Researcher: The target is an IrrE N-terminal-like domain-containing protein from Schleiferilactobacillus, possibly just one domain of it.

Target sequence: MIVTMDEEYQELFNQVLDYARRRGVGFILTKELQPDTPSASDPAKSLVVINMCWRDQKQLPYIAAHEIGHCLDGDGSSILYFTTTANHSKYEYHANKKAFEILLPLTIDGDCQPDQINAVDWMGKLHIPSWEVDSVQESVAEYLF

Starting minibinder, 63 residues: MKNLEFEIYEEDLDDEEYKSYLKEFVKGFELLAKGGLSDEERKKLIDMFWDTLEKLVELKEKQ

Co-folded model of the target and the binder:
């Protein structure tokens, strides 16, 4: 698992954890969960738990950014959030927007021309669900324009 | 828990108390992730889950 993770994805994942450190979000990494067990966050504790055995290893940087995103809003309840399914709640929308705010500067040169960015390709490399395309396009516009 | 950075693996300590709490941590997390609990059951399990996590951290730091 760890040995098979592409060096580029491992570096991105580490950069996402560096972001968490700078924002005061704690994290627990574990290999003891099942491959289909979603990662989780508790905003009240400013803490995320990342399943390092997650079945889709290329998705881990996005998953981490998403869970960290739950912790960045500050007003959340003490509810433990799991990244379980396509959930269209306001909390999931906002967590995804925060995740893209974390990931875009780490992956896309801010000097890129708008026509050099393919949101669908970017989402495909990070295994971001296709139904997020509108929010990704919003975030790309906010980042570049 | 603020600023907590931990990796939690079975091989981290050859200690039965640690391994026992690790089993509880895993069991609690898997039950929470599975869902289907009443609100009261979920709240109790979340509290126990965090207590278990704190104990795991204490045991690792004691080493």

What is the binding site like?

Modeller: It includes a target strand running from G26 to T30, the following loop from K31 to Q34, and a nearby surface with T37, P38, D42, K45, L80 and F82. The binder pairs its own strand with the target's and lays two helices alongside. All structures and binding effects discussed here are computed, not measured.

Researcher: Take the best design so far as the reference, beginning with the starting one. What does the binder mutation Y9W do?

Modeller: Predicted affinity is about the same. In the loop after the binder's strand, tyrosine rests against target T30 and K31, while tryptophan keeps only K31. Binder E11 also loses its salt bridge to target K31, with no evident net cost. The reference stays.

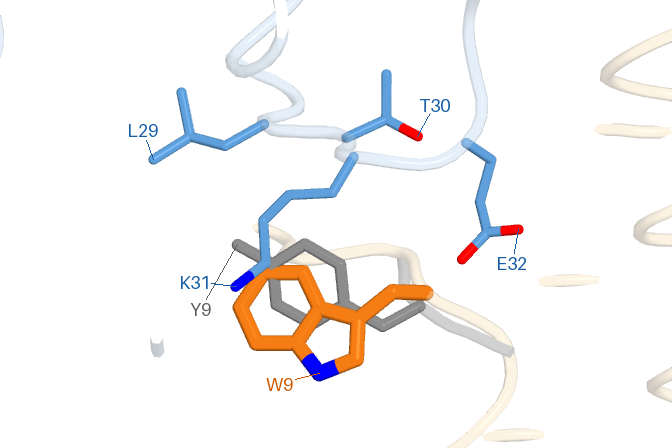
Y9W beside target L29, T30, K31 and E32, with the old side chain gray, the new one orange and target residues blue. Dashes in these pictures mark polar contacts in a single prediction; a bond that most other predictions lack is treated as absent in the text.

Researcher: What about E10H together with F29V?

Modeller: That variant is a poorer predicted binder. In the loop, histidine keeps the backbone hydrogen bond to target E32, adds another and removes a like-charge pairing. In the first helix, however, F29 nestles among target L33, T37, A40, V49 and F82, and valine reaches only L33. The lost packing probably dominates, though the pair does not separate the effects.

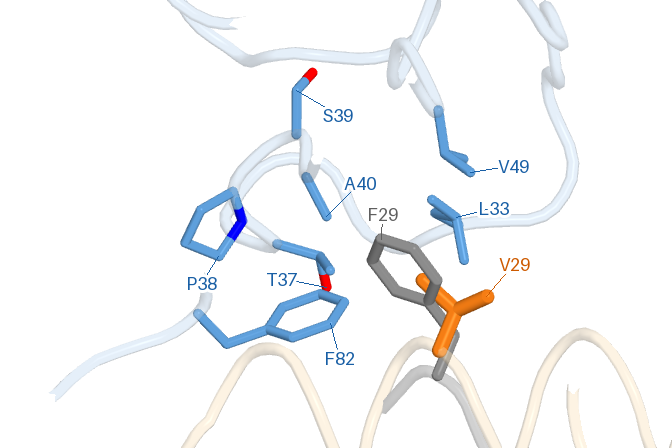
F29V with target L33, T37, P38, S39, A40, V49 and F82.

Researcher: And V26A with E30I?

Modeller: Predicted affinity is far lower. Both lie in the first helix. Alanine retains the contact with target E32 and adds L33. Binder E30 lies against target L33, Q34 and T37, hydrogen bonding to T37 and the Q34 backbone, whereas isoleucine only grazes T37. Binder R42 also loses its hydrogen bond to the target L80 backbone. The missing polar bonds are a likely cause, but neither mutation can be blamed alone.

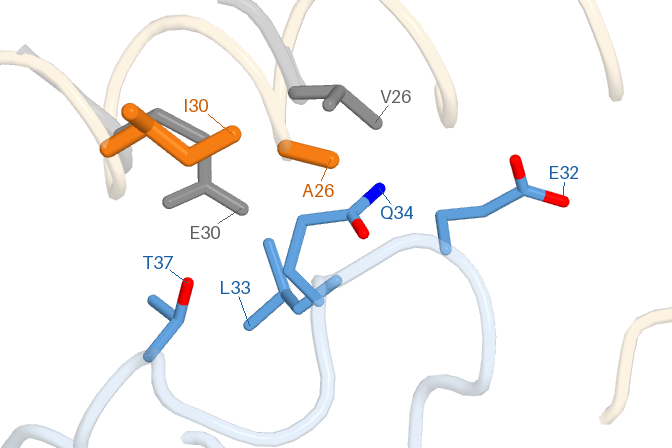
V26A and E30I near target E32, L33, Q34 and T37.

Researcher: How does F29L fare?

Modeller: It is expected to hurt. Leucine still meets target L33 and F82 but gives up T37, A40 and V49. As the valine variant also suggests, being hydrophobic seems insufficient here, and the pocket appears to need the reach of an aromatic ring.

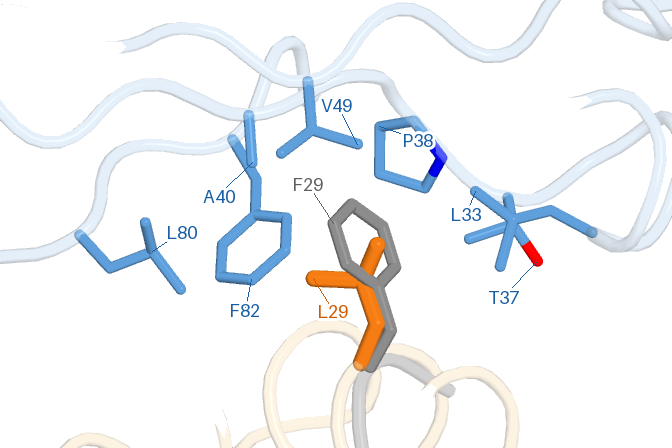
F29L among target L33, T37, P38, A40, V49, L80 and F82.

Researcher: What happens with A33I?

Modeller: Predicted affinity is lower. This first-helix alanine sits against target P38 and F82. Isoleucine keeps both and adds T37, but binder E30 loses its contact with target Q34 and its hydrogen bonds to Q34 and T37. The branched side chain may be crowding out its neighbour's interactions.

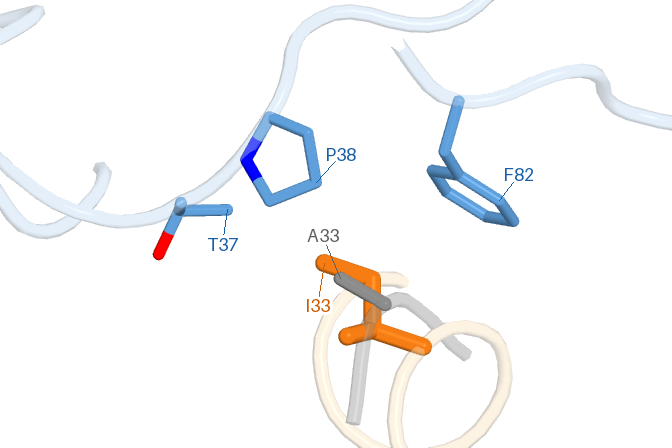
A33I beside target T37, P38 and F82.

Researcher: And A33P, at the same position?

Modeller: This is a far poorer predicted binder. Proline touches target P38 but not F82, and binder R42 loses its bond to the target L80 backbone, although binder V26 gains contact with target L33. Proline lacks the amide hydrogen that helical bonding uses, so it plausibly distorts the helix.

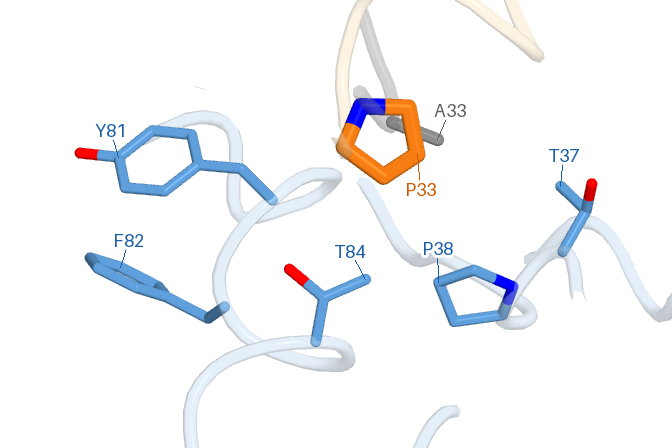
A33P with target T37, P38, Y81, F82 and T84.

Researcher: What does Y9D do?

Modeller: Predicted affinity is higher, and this variant becomes the reference. Aspartate keeps tyrosine's contacts with target T30 and K31 and adds hydrogen bonds to T30 and the K31 backbone. A short hydrogen-bond acceptor seems to suit this polar spot enough to offset the nearby negative charge of target E32.

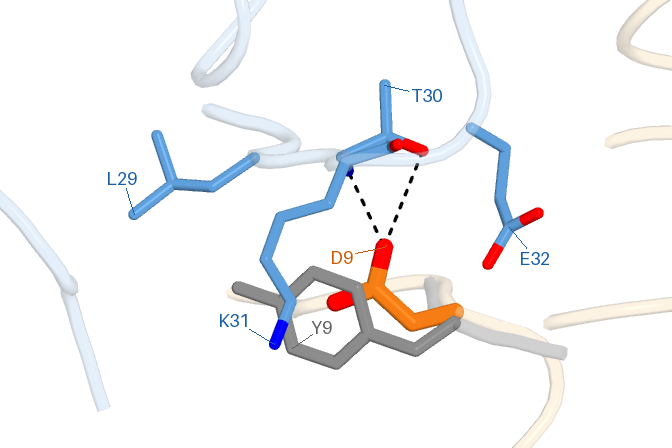
Y9D beside target L29, T30, K31 and E32.

Researcher: With Y9D carried forward, what about W50Q?

Modeller: The mutation is expected to hurt. From the second helix, tryptophan hydrogen bonds to target D42 and leans on D42, K45 and L47. Glutamine preserves the bond but lies against only K45, which suggests that the ring's broad surface matters more than the hydrogen bond.

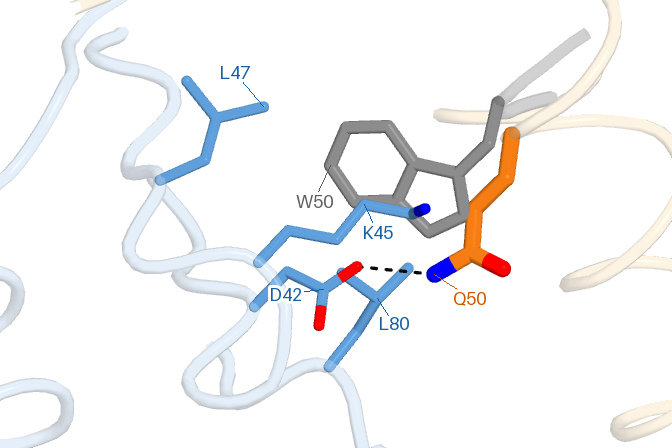
W50Q with target D42, K45, L47 and L80.

Researcher: How about K2M plus E11D?

Modeller: Predicted binding hardly changes, so neither is kept. Both are loop positions. Binder K2 only brushes target G24, K45 and S46, and methionine makes no lasting contact. The shorter aspartate loses E11's salt bridge to target K31, but also its closeness to the like-charged E32. Binder N3 gains contact with target G24 and a hydrogen bond to the R21 backbone. These changes may be minor or may cancel.

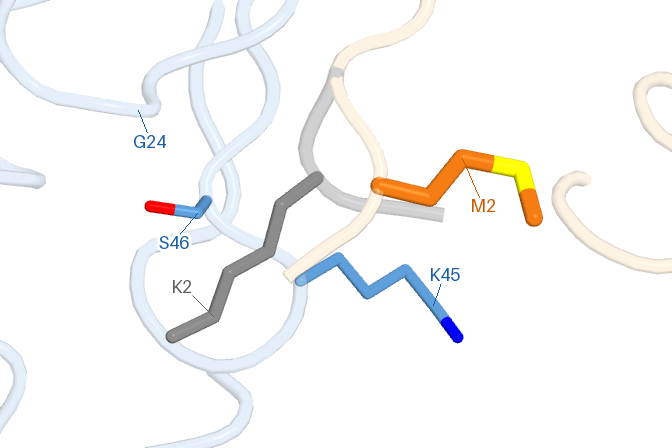
K2M near target G24, K45 and S46.

Researcher: What comes of I46L?

Modeller: It is expected to be neutral, and the reference stands. Either side chain reaches from the second helix to target L80, so this hydrophobic contact seems indifferent to where the chain branches.

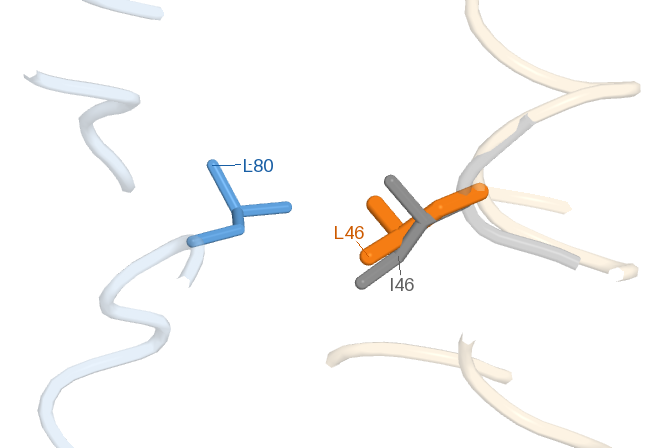
I46L beside target L80.

Researcher: And L32K?

Modeller: Predicted affinity is far lower. Leucine in the first helix lies against target F82. The lysine variant cannot be placed reliably on the target, so its contacts are unknown. Putting a charge against a hydrophobic patch is a plausible cause, but only an inference.

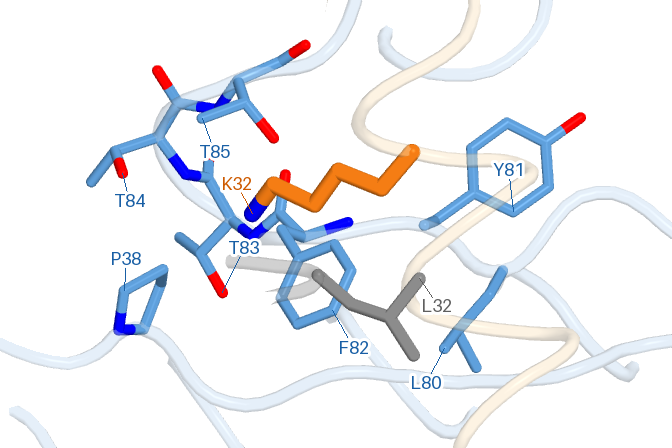
L32K, with the variant laid onto the earlier design's pose, near target P38 and L80 through T85.

Researcher: What does I46V give?

Modeller: An equivalent predicted binder, so isoleucine stays. The smaller valine only skims target D42 and L80, while binder W50 picks up contact with L80. That may compensate, or the position may simply be tolerant.

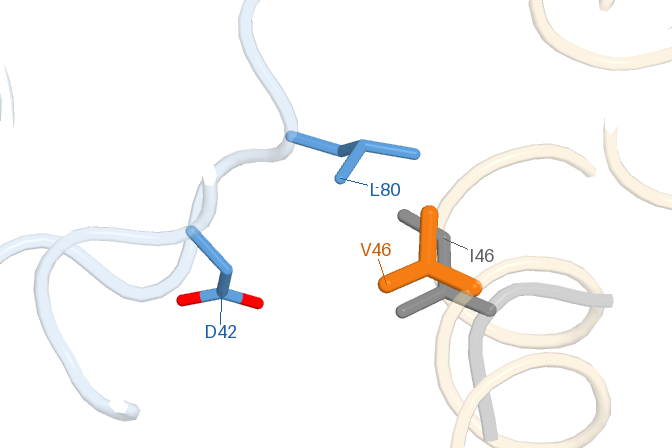
I46V with target D42 and L80.

Researcher: How does L32Y compare?

Modeller: It is a poorer predicted binder. Tyrosine keeps leucine's contact with target F82 and adds L80, but binder R42 loses its hydrogen bond to the L80 backbone. The larger, more polar side chain may disturb the fit against this target loop, despite touching more of it.

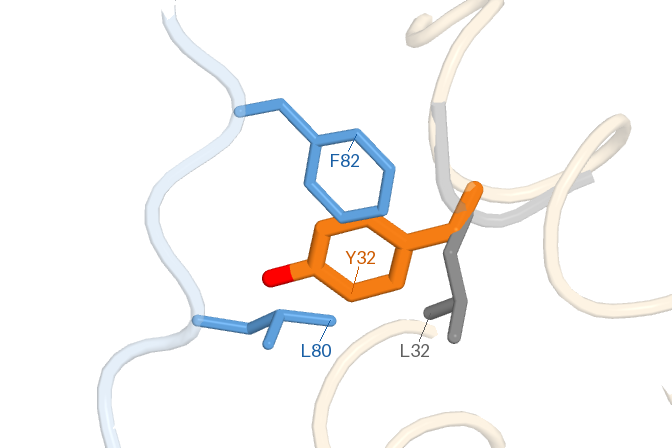
L32Y beside target L80 and F82.

Researcher: What about E10A?

Modeller: Predicted affinity stays level, and the mutation is not kept. The hydrogen bond to target E32 comes from the binder's backbone, so alanine retains it. Removing the like charge near E32 brings no clear benefit, even with binder W50 gaining contact with target L80.

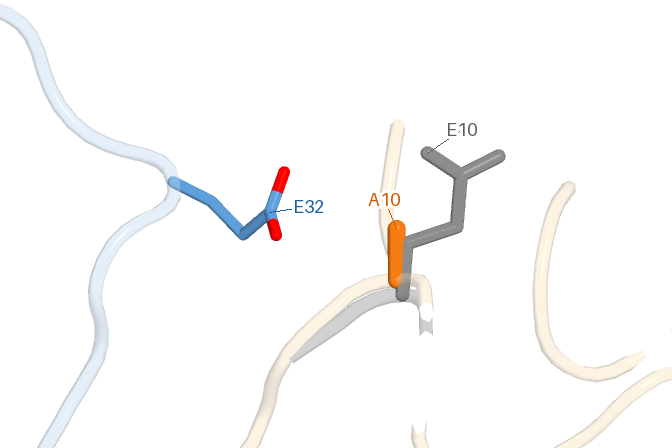
E10A beside target E32.

Researcher: What is the effect of F6L?

Modeller: It is expected to help, and the variant becomes the reference. This strand position keeps its backbone hydrogen bonds with target F27 and L29. Phenylalanine touches target I28 in the previous reference, while leucine shows no such contact in this comparison. The contacts do not explain the gain.

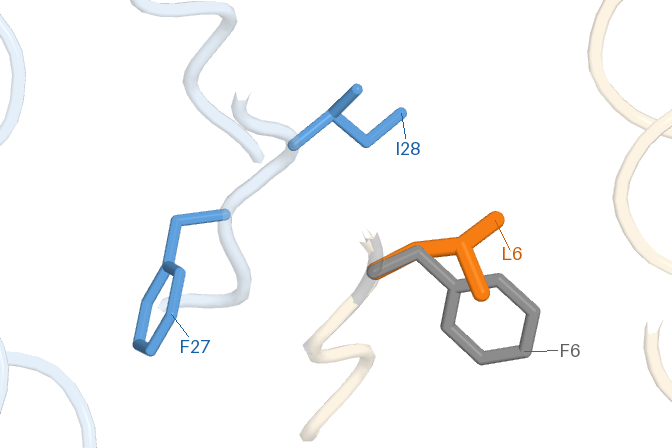
F6L with target F27 and I28.

Researcher: On top of Y9D and F6L, what do I8L and W50F do together?

Modeller: They give a better predicted binder, which becomes the reference. In the strand, leucine preserves isoleucine's contact with target I28 and its backbone bonds to L29 and T30. Phenylalanine stays against target D42 and K45 but gives up tryptophan's hydrogen bond to D42 and its contacts with L47 and L80. Elsewhere, binder F25 gains target I28, binder L4 loses target L47, and binder F29 loses target S39. Repacking around target I28 might contribute, but neither mutation can take the credit alone.

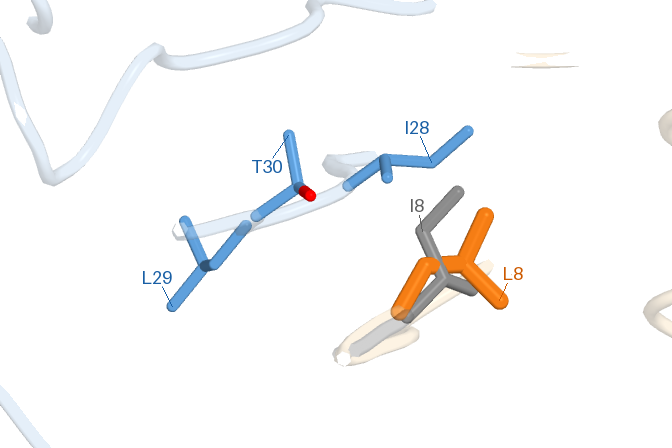
I8L beside target I28, L29 and T30.

Researcher: And F29Y on that reference?

Modeller: Predicted affinity is essentially unchanged, so phenylalanine stays. Tyrosine keeps the contacts with target L33, T37, A40, V49 and F82 and adds hydrogen bonds to the P38 and A40 backbones, while binder F25 loses target I28. The new bonds may only repay that loss and the cost of burying a hydroxyl.

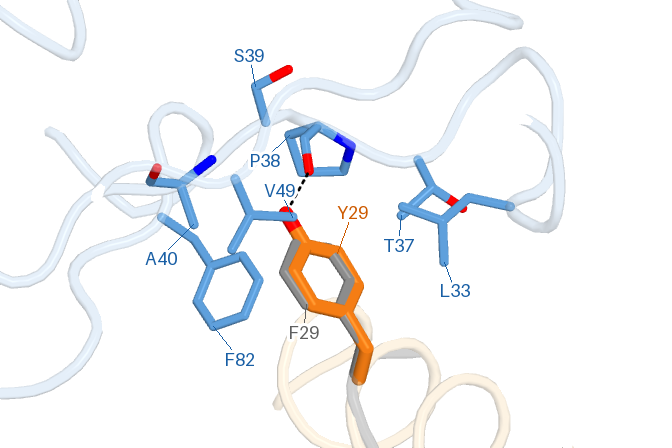
F29Y among target L33, T37, P38, S39, A40, V49 and F82.

Researcher: Which design is best overall?

Modeller: The one carrying F6L, I8L, Y9D and W50F. It is a far better predicted binder than the start, and its interface is modelled with confidence.

Final sequence: MKNLELELDEEDLDDEEYKSYLKEFVKGFELLAKGGLSDEERKKLIDMFFDTLEKLVELKEKQ

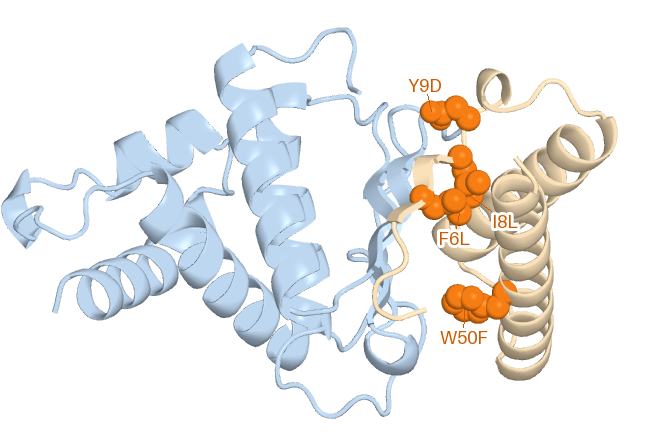
The whole final complex, with the target pale blue, the binder pale orange and side chains that differ from the start as orange spheres.

Researcher: What does this target want from a binder?

Modeller: The predictions favor a binder whose backbone, from position 4 to 8, pairs with target F27 and L29. In the final model, leucines at 4, 6 and 8 join binder F25 and L53 around target I28, and binder E5 forms a salt bridge with target R21. In the binder's following loop, aspartate at 9 is preferred to a large aromatic, while the side chains at 10 and 11 seem to matter little.

In the binder's first helix, the predictions favor an aromatic ring at 29, leucine at 32 against target F82, and a small alanine at 33. Glutamate at 30 appears valuable for its bonds to target Q34 and T37, though no variant changes it alone. In the second helix, position 46 accepts isoleucine, leucine or valine, and 50 seems to want an aromatic face against target D42 and K45, with the hydrogen bond dispensable.

They argue against smaller aliphatic residues at 29, lysine or tyrosine at 32, isoleucine or proline at 33, and glutamine at 50. Added contact alone is a poor guide: every variant that breaks the hydrogen bonds of binder E30 or R42 has lower predicted affinity, even when it touches the target somewhere new.